Minibinder variants against glutaredoxin-2

The target is mitochondrial glutaredoxin-2: MGNQSSSDPEQLSMSKEFVEATIRDNKVVVFSKTYCPYCKMAKQQLNKYKGKYKEEPLIIEIENRKDCEQIQAILGKITGGRTVPRVFINGKCIGGGSETKAAEDSGQLKVMLSDAGAI

The starting binder is: NEQRRLLRGFEQHIERKIREGRRTGQPREAARQILRILRDDAEEAQAERRRRQQNPELPQNEQVNRELEEPYELQMQAIRRFLREVRRLLA

Predicted structure:
């Protein structure tokens, strides 16, 4: 059974638990698709701190997951935006690629990463 | 160039969905999957445009505008081509 719909309550519950645990248990998380230009933009901003991370960002590529649609639905409910990228620092969504770049450009990304203990 | 690699990856992902729909005889399901992929991608691009329009503190010079708009323009060109292919799947 390779097909799972977004309306399957057991699959949705499992995907919700995965998303919530991932966000809770990691200092920096990016839900991503490998071909998405805005995901690349978000990763580029975070990669400016390479060598300074105490805990490397966790990148979850979702496009080939069987529960990709469920993950996006859950991200939509918890953040107000279902598209990738969705970037979390210390359990808080900072937005997508545009917001991550704006935070870097303003100096706030460094503050968020430092406050989280990621750098 | 890295933008061309990302665009090629996007194109290949969509092309795979088209081929699977033809092979399995499920063109409507393939079309639904492709349209969702295209919609999600377009929504992030639109959010970038809105944020720039609503935040006058972002730099408005030509270099910054090109860096933000060029990936979006390439993505939109690909989206238009794949919408035509979706219509052929459903014909």
């Amino acid at each position: 059974m390779g097909n799972q719909s977004s309306s399957d309550p057991e699959q949705l519950s499992m995907s919700k638990e995965f998303v919530e645990a991932t966000i809770r248990d990691n200092k920096v998380v990016v839900f991503s698709k490998t071909y998405c230009p805005y995901c690349k933009m978000a990763k580029q901003q975070l990669n400016k701190y390479k060598g300074k991370y105490k805990e490397e960002p966790l990148i979850i590529e979702i496009e080939n997951r069987k529960d990709c649609e469920q993950i996006q639905a859950i991200l939509g409910k918890i953040t107000g935006g279902r598209t990738v990228p969705r970037v979390f620092i210390n359990g808080k969504c900072i937005g997508g690629g545009s917001e991550t770049k704006a935070a870097e450009d303003s100096g706030q990304l460094k503050v968020m990463l430092s406050d989280a203990g990621a750098i | 160039n890295e933008q061309r690699r990302l665009l090629r990856g996007f194109e290949q992902h969509i092309e795979r969905k088209i081929r699977e729909g033809r092979r399995t005889g499920q063109p409507r399901e393939a079309a639904r999957q492709i349209l969702r992929i295209l919609r999600d991608d377009a929504e992030e691009a639109q959010a970038e445009r809105r944020r720039r329009q609503q935040n006058p503190e972002l730099p408005q010079n030509e270099q910054v505008n090109r860096e933000l708009e060029e990936p979006y323009e390439l993505q939109m060109q690909a989206i238009r081509r794949f919408l035509r292919e979706v219509r052929r799947l459903l014909a």

All structures and outcomes here are computed predictions, and none has been checked by experiment.

The first mutant, E2→Q, is predicted to weaken affinity for the target. In helix 1 of the binder, E2 forms a salt bridge with target K40. Neutral glutamine rests against target Q44 instead, and the bridge from binder D40 to target R82 also goes. The charge probably helps hold this pose, and the starting design remains the current lead.

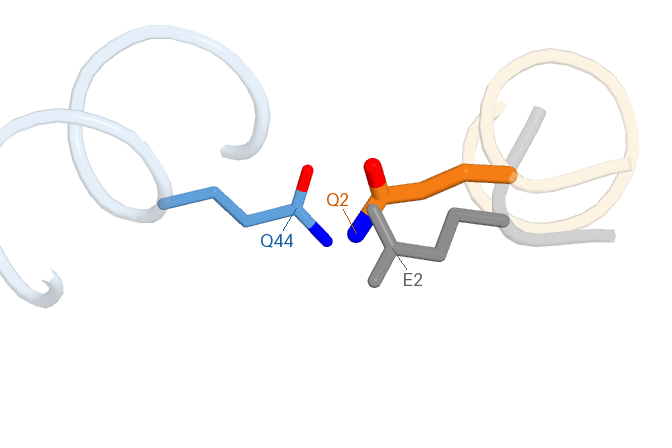
E2→Q near target Q44, with the old binder overlaid on the new pose, the old side chain gray, the new one orange and the target blue. Dashes in these pictures mark polar contacts in a single prediction; the text counts only contacts that most of the models share.

With G9→Y + R51→E in place, the binder is expected to underperform the current lead. The tyrosine in helix 1 packs against target Y35, which glycine only grazed. In helix 2, E51 pairs with target R86 but puts a negative charge near target E99, where arginine had packed. Repulsion may outweigh the gains, though neither mutation is tested alone.

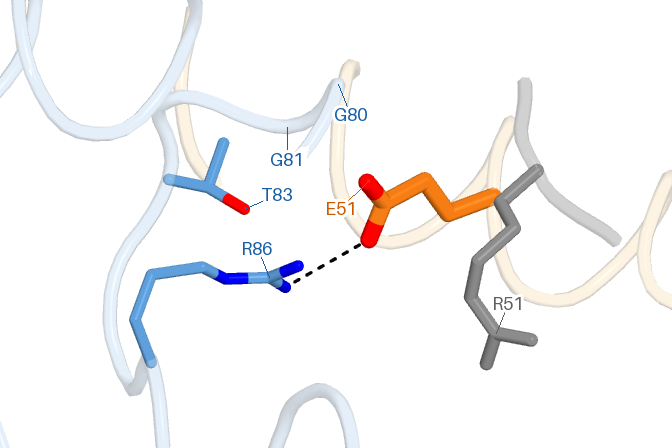
R51→E near target T83 and R86, with the old binder overlaid on the new pose.

Once F10→N + E44→M is introduced, the modelled binder holds the target more loosely. Binder position 10 trades aromatic packing against target Y35 for contact with P37. In helix 2, methionine lies against target C36 and Y38 but cannot keep glutamate's hydrogen bond to T83. The pose shifts, and either loss could be responsible.

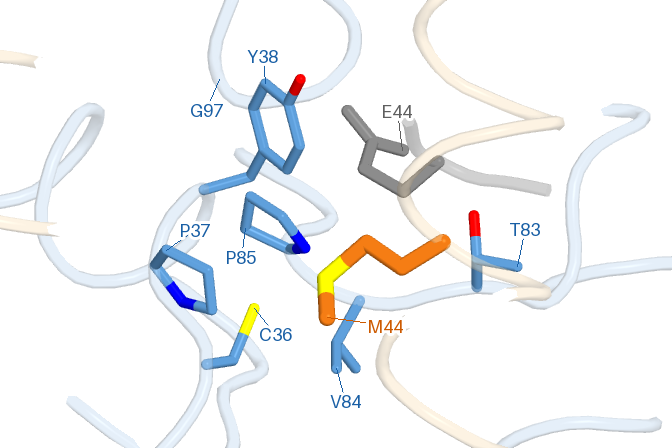
E44→M among target C36, Y38 and T83.

All told, the R51→L mutant is predicted to bind more weakly. Leucine still touches target E99, but has no positive charge to complement it, which may be the cost. The binder also moves, breaking the salt bridge from its E2 to target K40 and taking its L6 off target Y35.

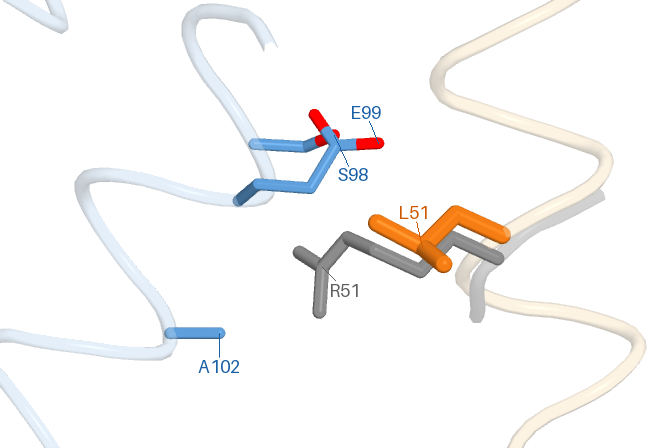
R51→L beside target S98, E99 and A102.

R36→Q leaves predicted affinity about as it is. Glutamine in helix 2 keeps arginine's contact with target E69 but loses the salt bridge. Binder R32, a turn away, takes over that pairing and plausibly compensates. The mutation is not carried forward.

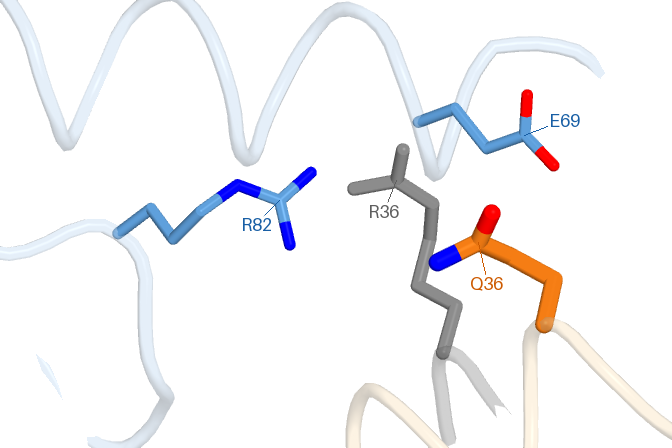
R36→Q with target E69 and R82.

With D41→E in place, the binder appears in the model to match the current lead. Aspartate at this helix 2 position has no stable contact, whereas the longer glutamate reaches target Y35. A backbone hydrogen bond also forms between binder Y72 and target Y38. These additions bring no clear benefit, so the starting design stays.

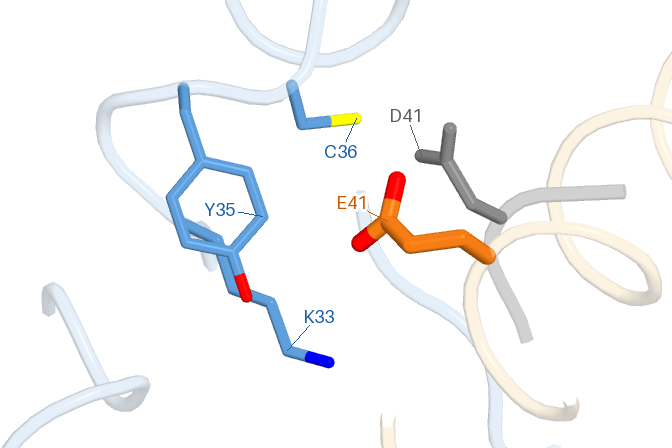
D41→E near target K33, Y35 and C36.

Once L6→F + E43→K is introduced, the binder is predicted to bind far more loosely. Binder L6 had nestled against target Y35, P37 and K40, while E43 skimmed target R82 and T83. The mutant cannot be placed on the target reliably, so its contacts are unknown. Crowding by the ring and repulsion between lysine and target R82 are both possible.

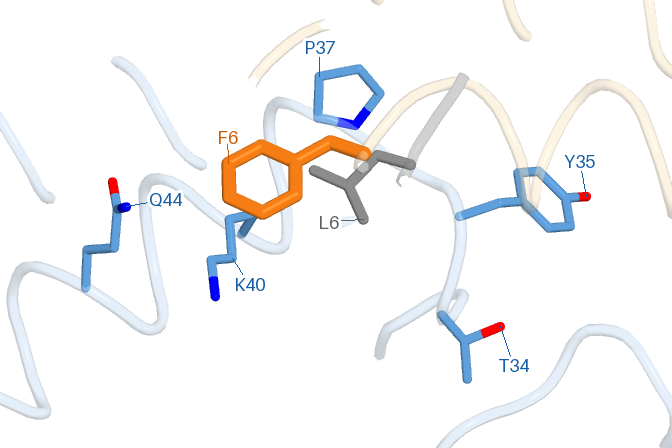
L6→F overlaid on the earlier design's pose, near target Y35, P37 and K40.

Overall, the D41→Q + Q75→M mutant is computed to bind far more strongly, and it becomes the current lead. Binder Q41 reaches target Y35, while position 75 in helix 3 goes from brushing target P37 and Y38 to brushing Y35. Binder E44 gains packing against target C36 and V84, and binder R52 hydrogen-bonds to target Y38. Since glutamate at 41 also reached Y35 without benefit, a neutral amide may suit this spot better, but the methionine's share cannot be separated out.

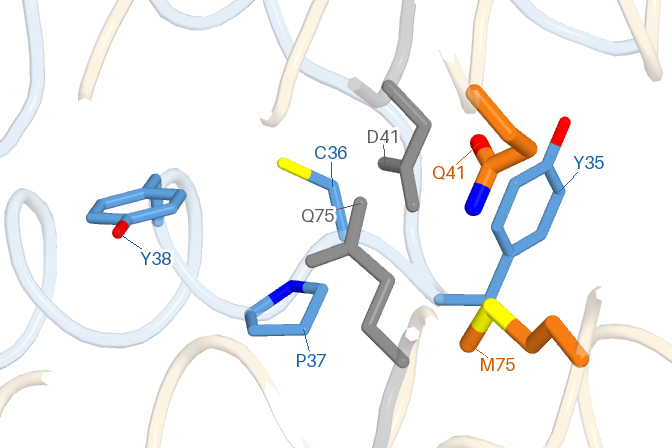
D41→Q + Q75→M with target Y35, C36, P37 and Y38.

F10→E sharply weakens predicted affinity. The phenylalanine in helix 1 lay against target Y35, whereas glutamate makes only glancing contact with Y35, P37 and K40, and the pose shifts. Together with the earlier asparagine mutant, this suggests that the patch prefers a large nonpolar partner to a polar one.

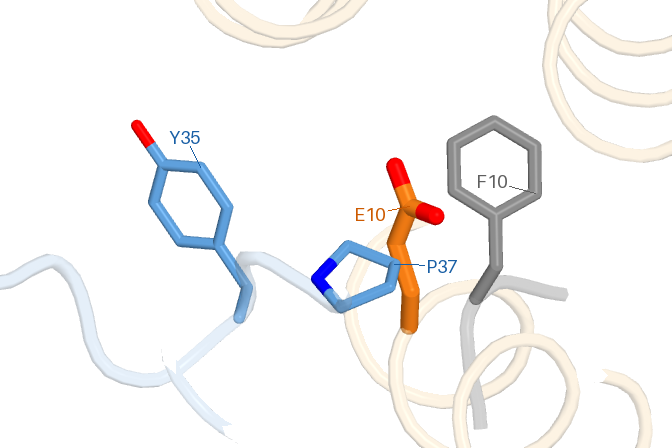
F10→E near target Y35 and P37, with the old binder overlaid on the new pose.

With L6→V + E69→S in place, the binder is expected to fall far short of the current lead. The shorter valine keeps target P37 and touches K40, but no longer reaches Y35. Binder E69 in helix 3 only grazed target Y38, and serine has no lasting contact. Lost reach at position 6 could matter, as could serine's lower tendency to form a helix.

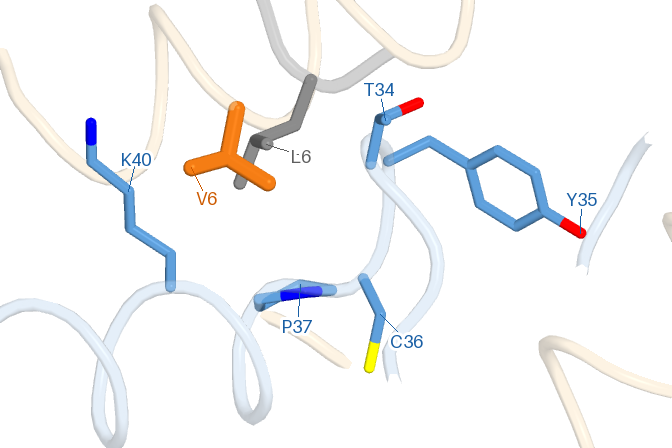
L6→V beside target Y35, P37 and K40.

Once E44→Q + R51→N is introduced, the modelled binder holds the target much more loosely. Binder position 44 exchanges packing against target C36, T83 and V84 for contact with Y38 and a hydrogen bond to the V84 backbone, in a shifted pose. The short, neutral N51 loses arginine's salt bridge to target E99. That fits the other replacements of R51, although both mutations may contribute.

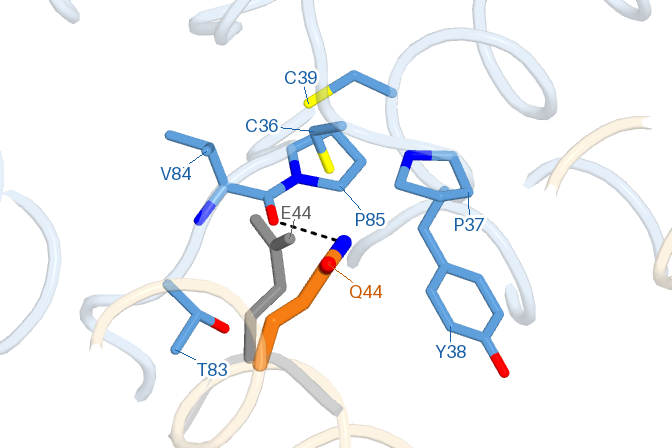
E44→Q among target C36, Y38, T83 and V84.

All told, the I37→M + Y72→M mutant is predicted to bind far more weakly. Binder position 37 in helix 2 makes only slight contact around target Y35 with either side chain. In helix 3, Y72 covered target P37 and Y38, and methionine retains only Y38. Aromatic rings stack well against proline, so losing the ring is a plausible cause, though it is not isolated.

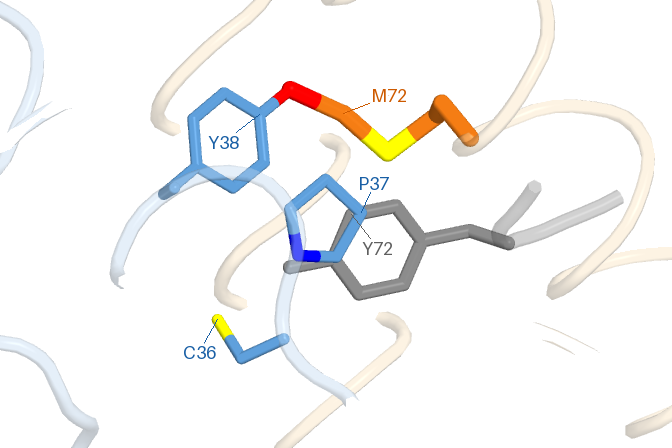
Y72→M with target C36, P37 and Y38.

R52→F greatly lowers predicted affinity. The arginine in helix 2 donated a hydrogen bond to target Y38, which phenylalanine cannot do, and the ring settles against target S98 instead. The salt bridge from binder E2 to target K40 disappears too, so the cost may extend beyond the local bond.

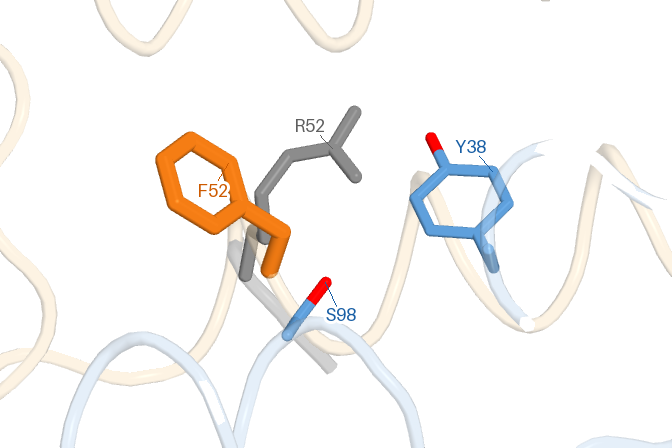
R52→F near target Y38 and S98.

With H13→R in place, the binder appears in the model to underperform the current lead by a wide margin. Histidine in helix 1 touched target Y35 and E63 and hydrogen-bonded to N64. Arginine keeps only Y35, forms no salt bridge with E63 despite its charge, and the pose shifts. The compact ring probably fits this site better than a long, flexible chain.

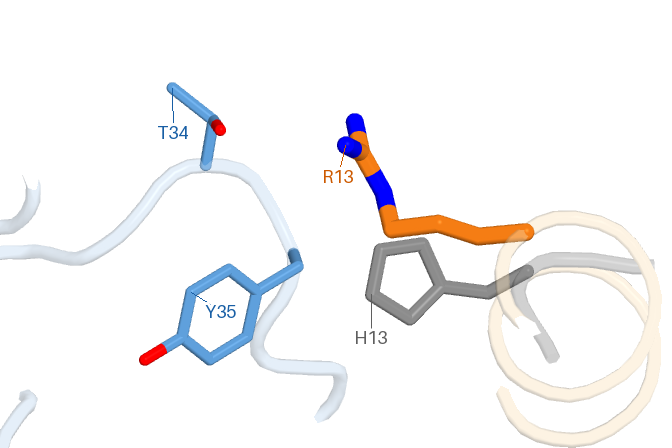
H13→R near target T34 and Y35, with the old binder overlaid on the new pose.

Once L6→I is introduced, the binder is expected to bind much more loosely. Isoleucine leaves target Y35 and sits against P37, K40 and M41. The binder moves with it, losing contacts with target E63 and E69 and the salt bridge to K40. The two side chains are the same size, so shape is the likely issue: isoleucine, like valine, branches right beside the backbone.

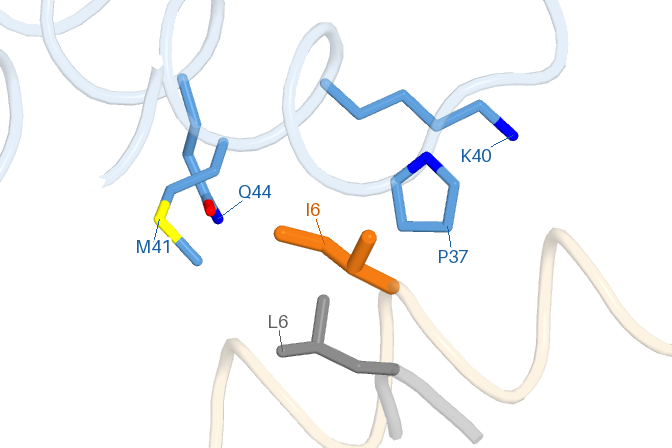
L6→I near target P37, K40 and M41, with the old binder overlaid on the new pose.

Overall, the P71→L mutant is predicted to bind more strongly, and it becomes the current lead. Proline in helix 3 touched target P37, while leucine lies against Y38 and M41. It probably covers that nonpolar surface better, and removing a proline may also steady the helix. The pose shifts: binder L6 moves from target Y35 and P37 to K40 and M41, and binder E2 swaps its K40 salt bridge for a hydrogen bond to target Q44. Similar shifts accompanied several poorer mutants, so those older contacts are evidently not indispensable.

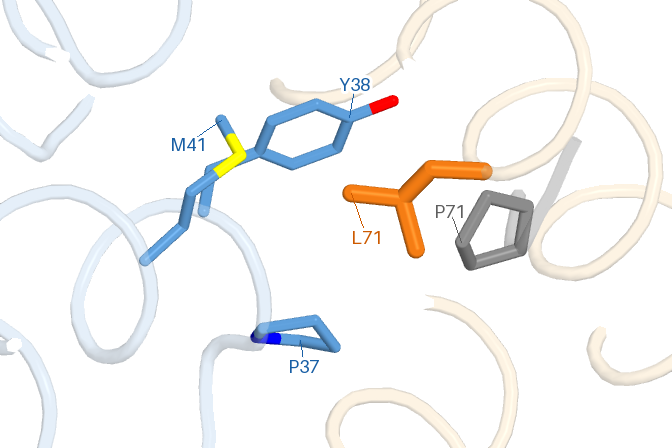
P71→L near target P37, Y38 and M41, with the old binder overlaid on the new pose.

E44→P weakens predicted affinity. In the current lead, binder E44 forms a salt bridge with target K33 and rests against T83 and V84. Proline keeps only T83. It also lacks the backbone hydrogen needed for regular helical bonding, so it may distort helix 2.

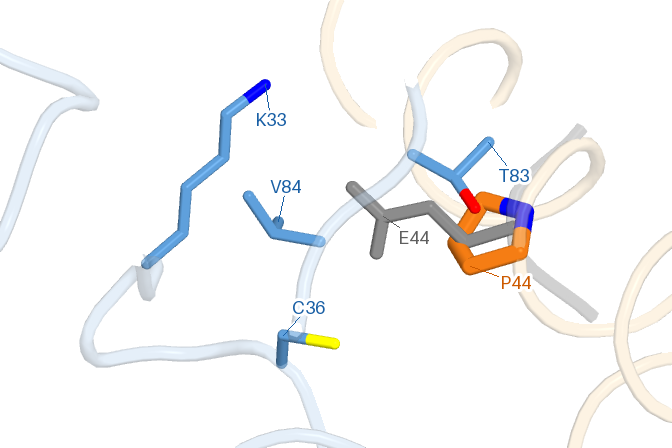
E44→P among target K33, T83 and V84.

With E44→T + P59→F in place, the binder is predicted to outbind the current lead, and both mutations are kept. Threonine gives up the bridge to target K33 and fits against Y38 and T83. In the binder's loop, P59 had no stable contact, whereas phenylalanine spreads across target S98, E99 and A102. Binder L68 also gains target K101. The added loop packing is an attractive explanation, but neither mutation is tested separately.

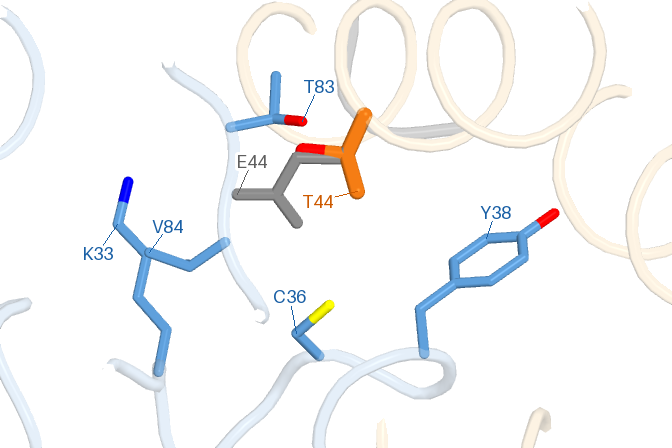
E44→T among target K33, Y38 and T83.

Once G9→N is introduced, the modelled binder holds the target about as before. Asparagine in helix 1 leans against target K40, which glycine scarcely reached. Contact with a flexible lysine may simply be worth little, and the mutation is not kept.

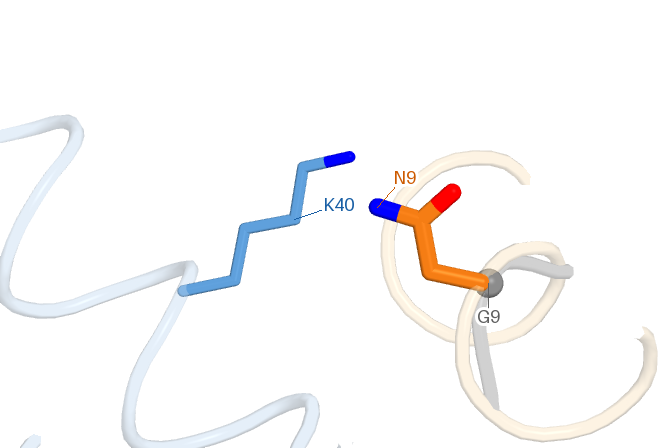
G9→N beside target K40.

The best design carries D41→Q + E44→T + P59→F + P71→L + Q75→M. It is predicted to bind far better than the starting design, with a confidently modelled interface.

Its sequence is: NEQRRLLRGFEQHIERKIREGRRTGQPREAARQILRILRDQAETAQAERRRRQQNPELFQNEQVNRELEELYELMMQAIRRFLREVRRLLA

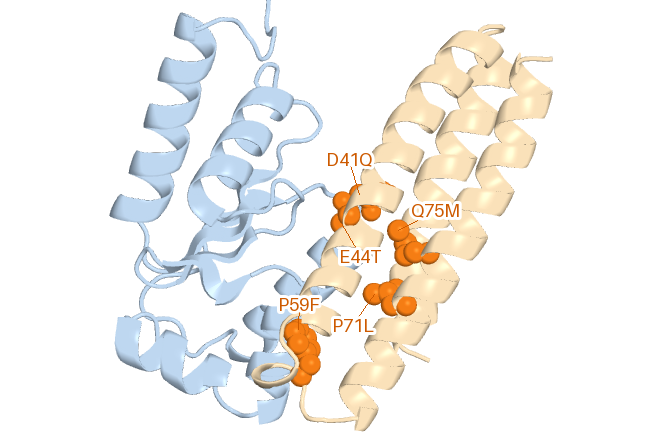
The whole final complex, with the target pale blue, the binder pale orange and side chains that differ from the start as orange spheres.

Against this target, the predictions favor a binder that covers target Y35, P37, Y38 and M41 with well-fitted, mostly uncharged side chains. On the binder, that means leucine at 6, phenylalanine at 10, histidine at 13 and leucine at 71. Glutamine at 41 with methionine at 75 is favored as a pair. So is threonine at 44 with phenylalanine at 59, which extends the packing over target S98, E99 and A102.

Around this core, the predictions favor complementary polar groups. Binder R51 supplies a positive charge opposite target E99, while E2 and R52 each fare better than the replacement tried in an earlier pose. The final model also pairs binder D40 with target K33, binder E48 with target G97 and S98, and binder E67 with target K101, though no mutant tests these positions.

The changes to avoid in the binder are branching beside the backbone at 6, a polar residue at 10, arginine at 13, proline at helical positions 44 and 71, loss of the positive charge at 51 and phenylalanine at 52. Removing the ring at 72 is suspect as well. An extra contact alone, as with asparagine at 9 or glutamate at 41, is not enough to raise predicted affinity.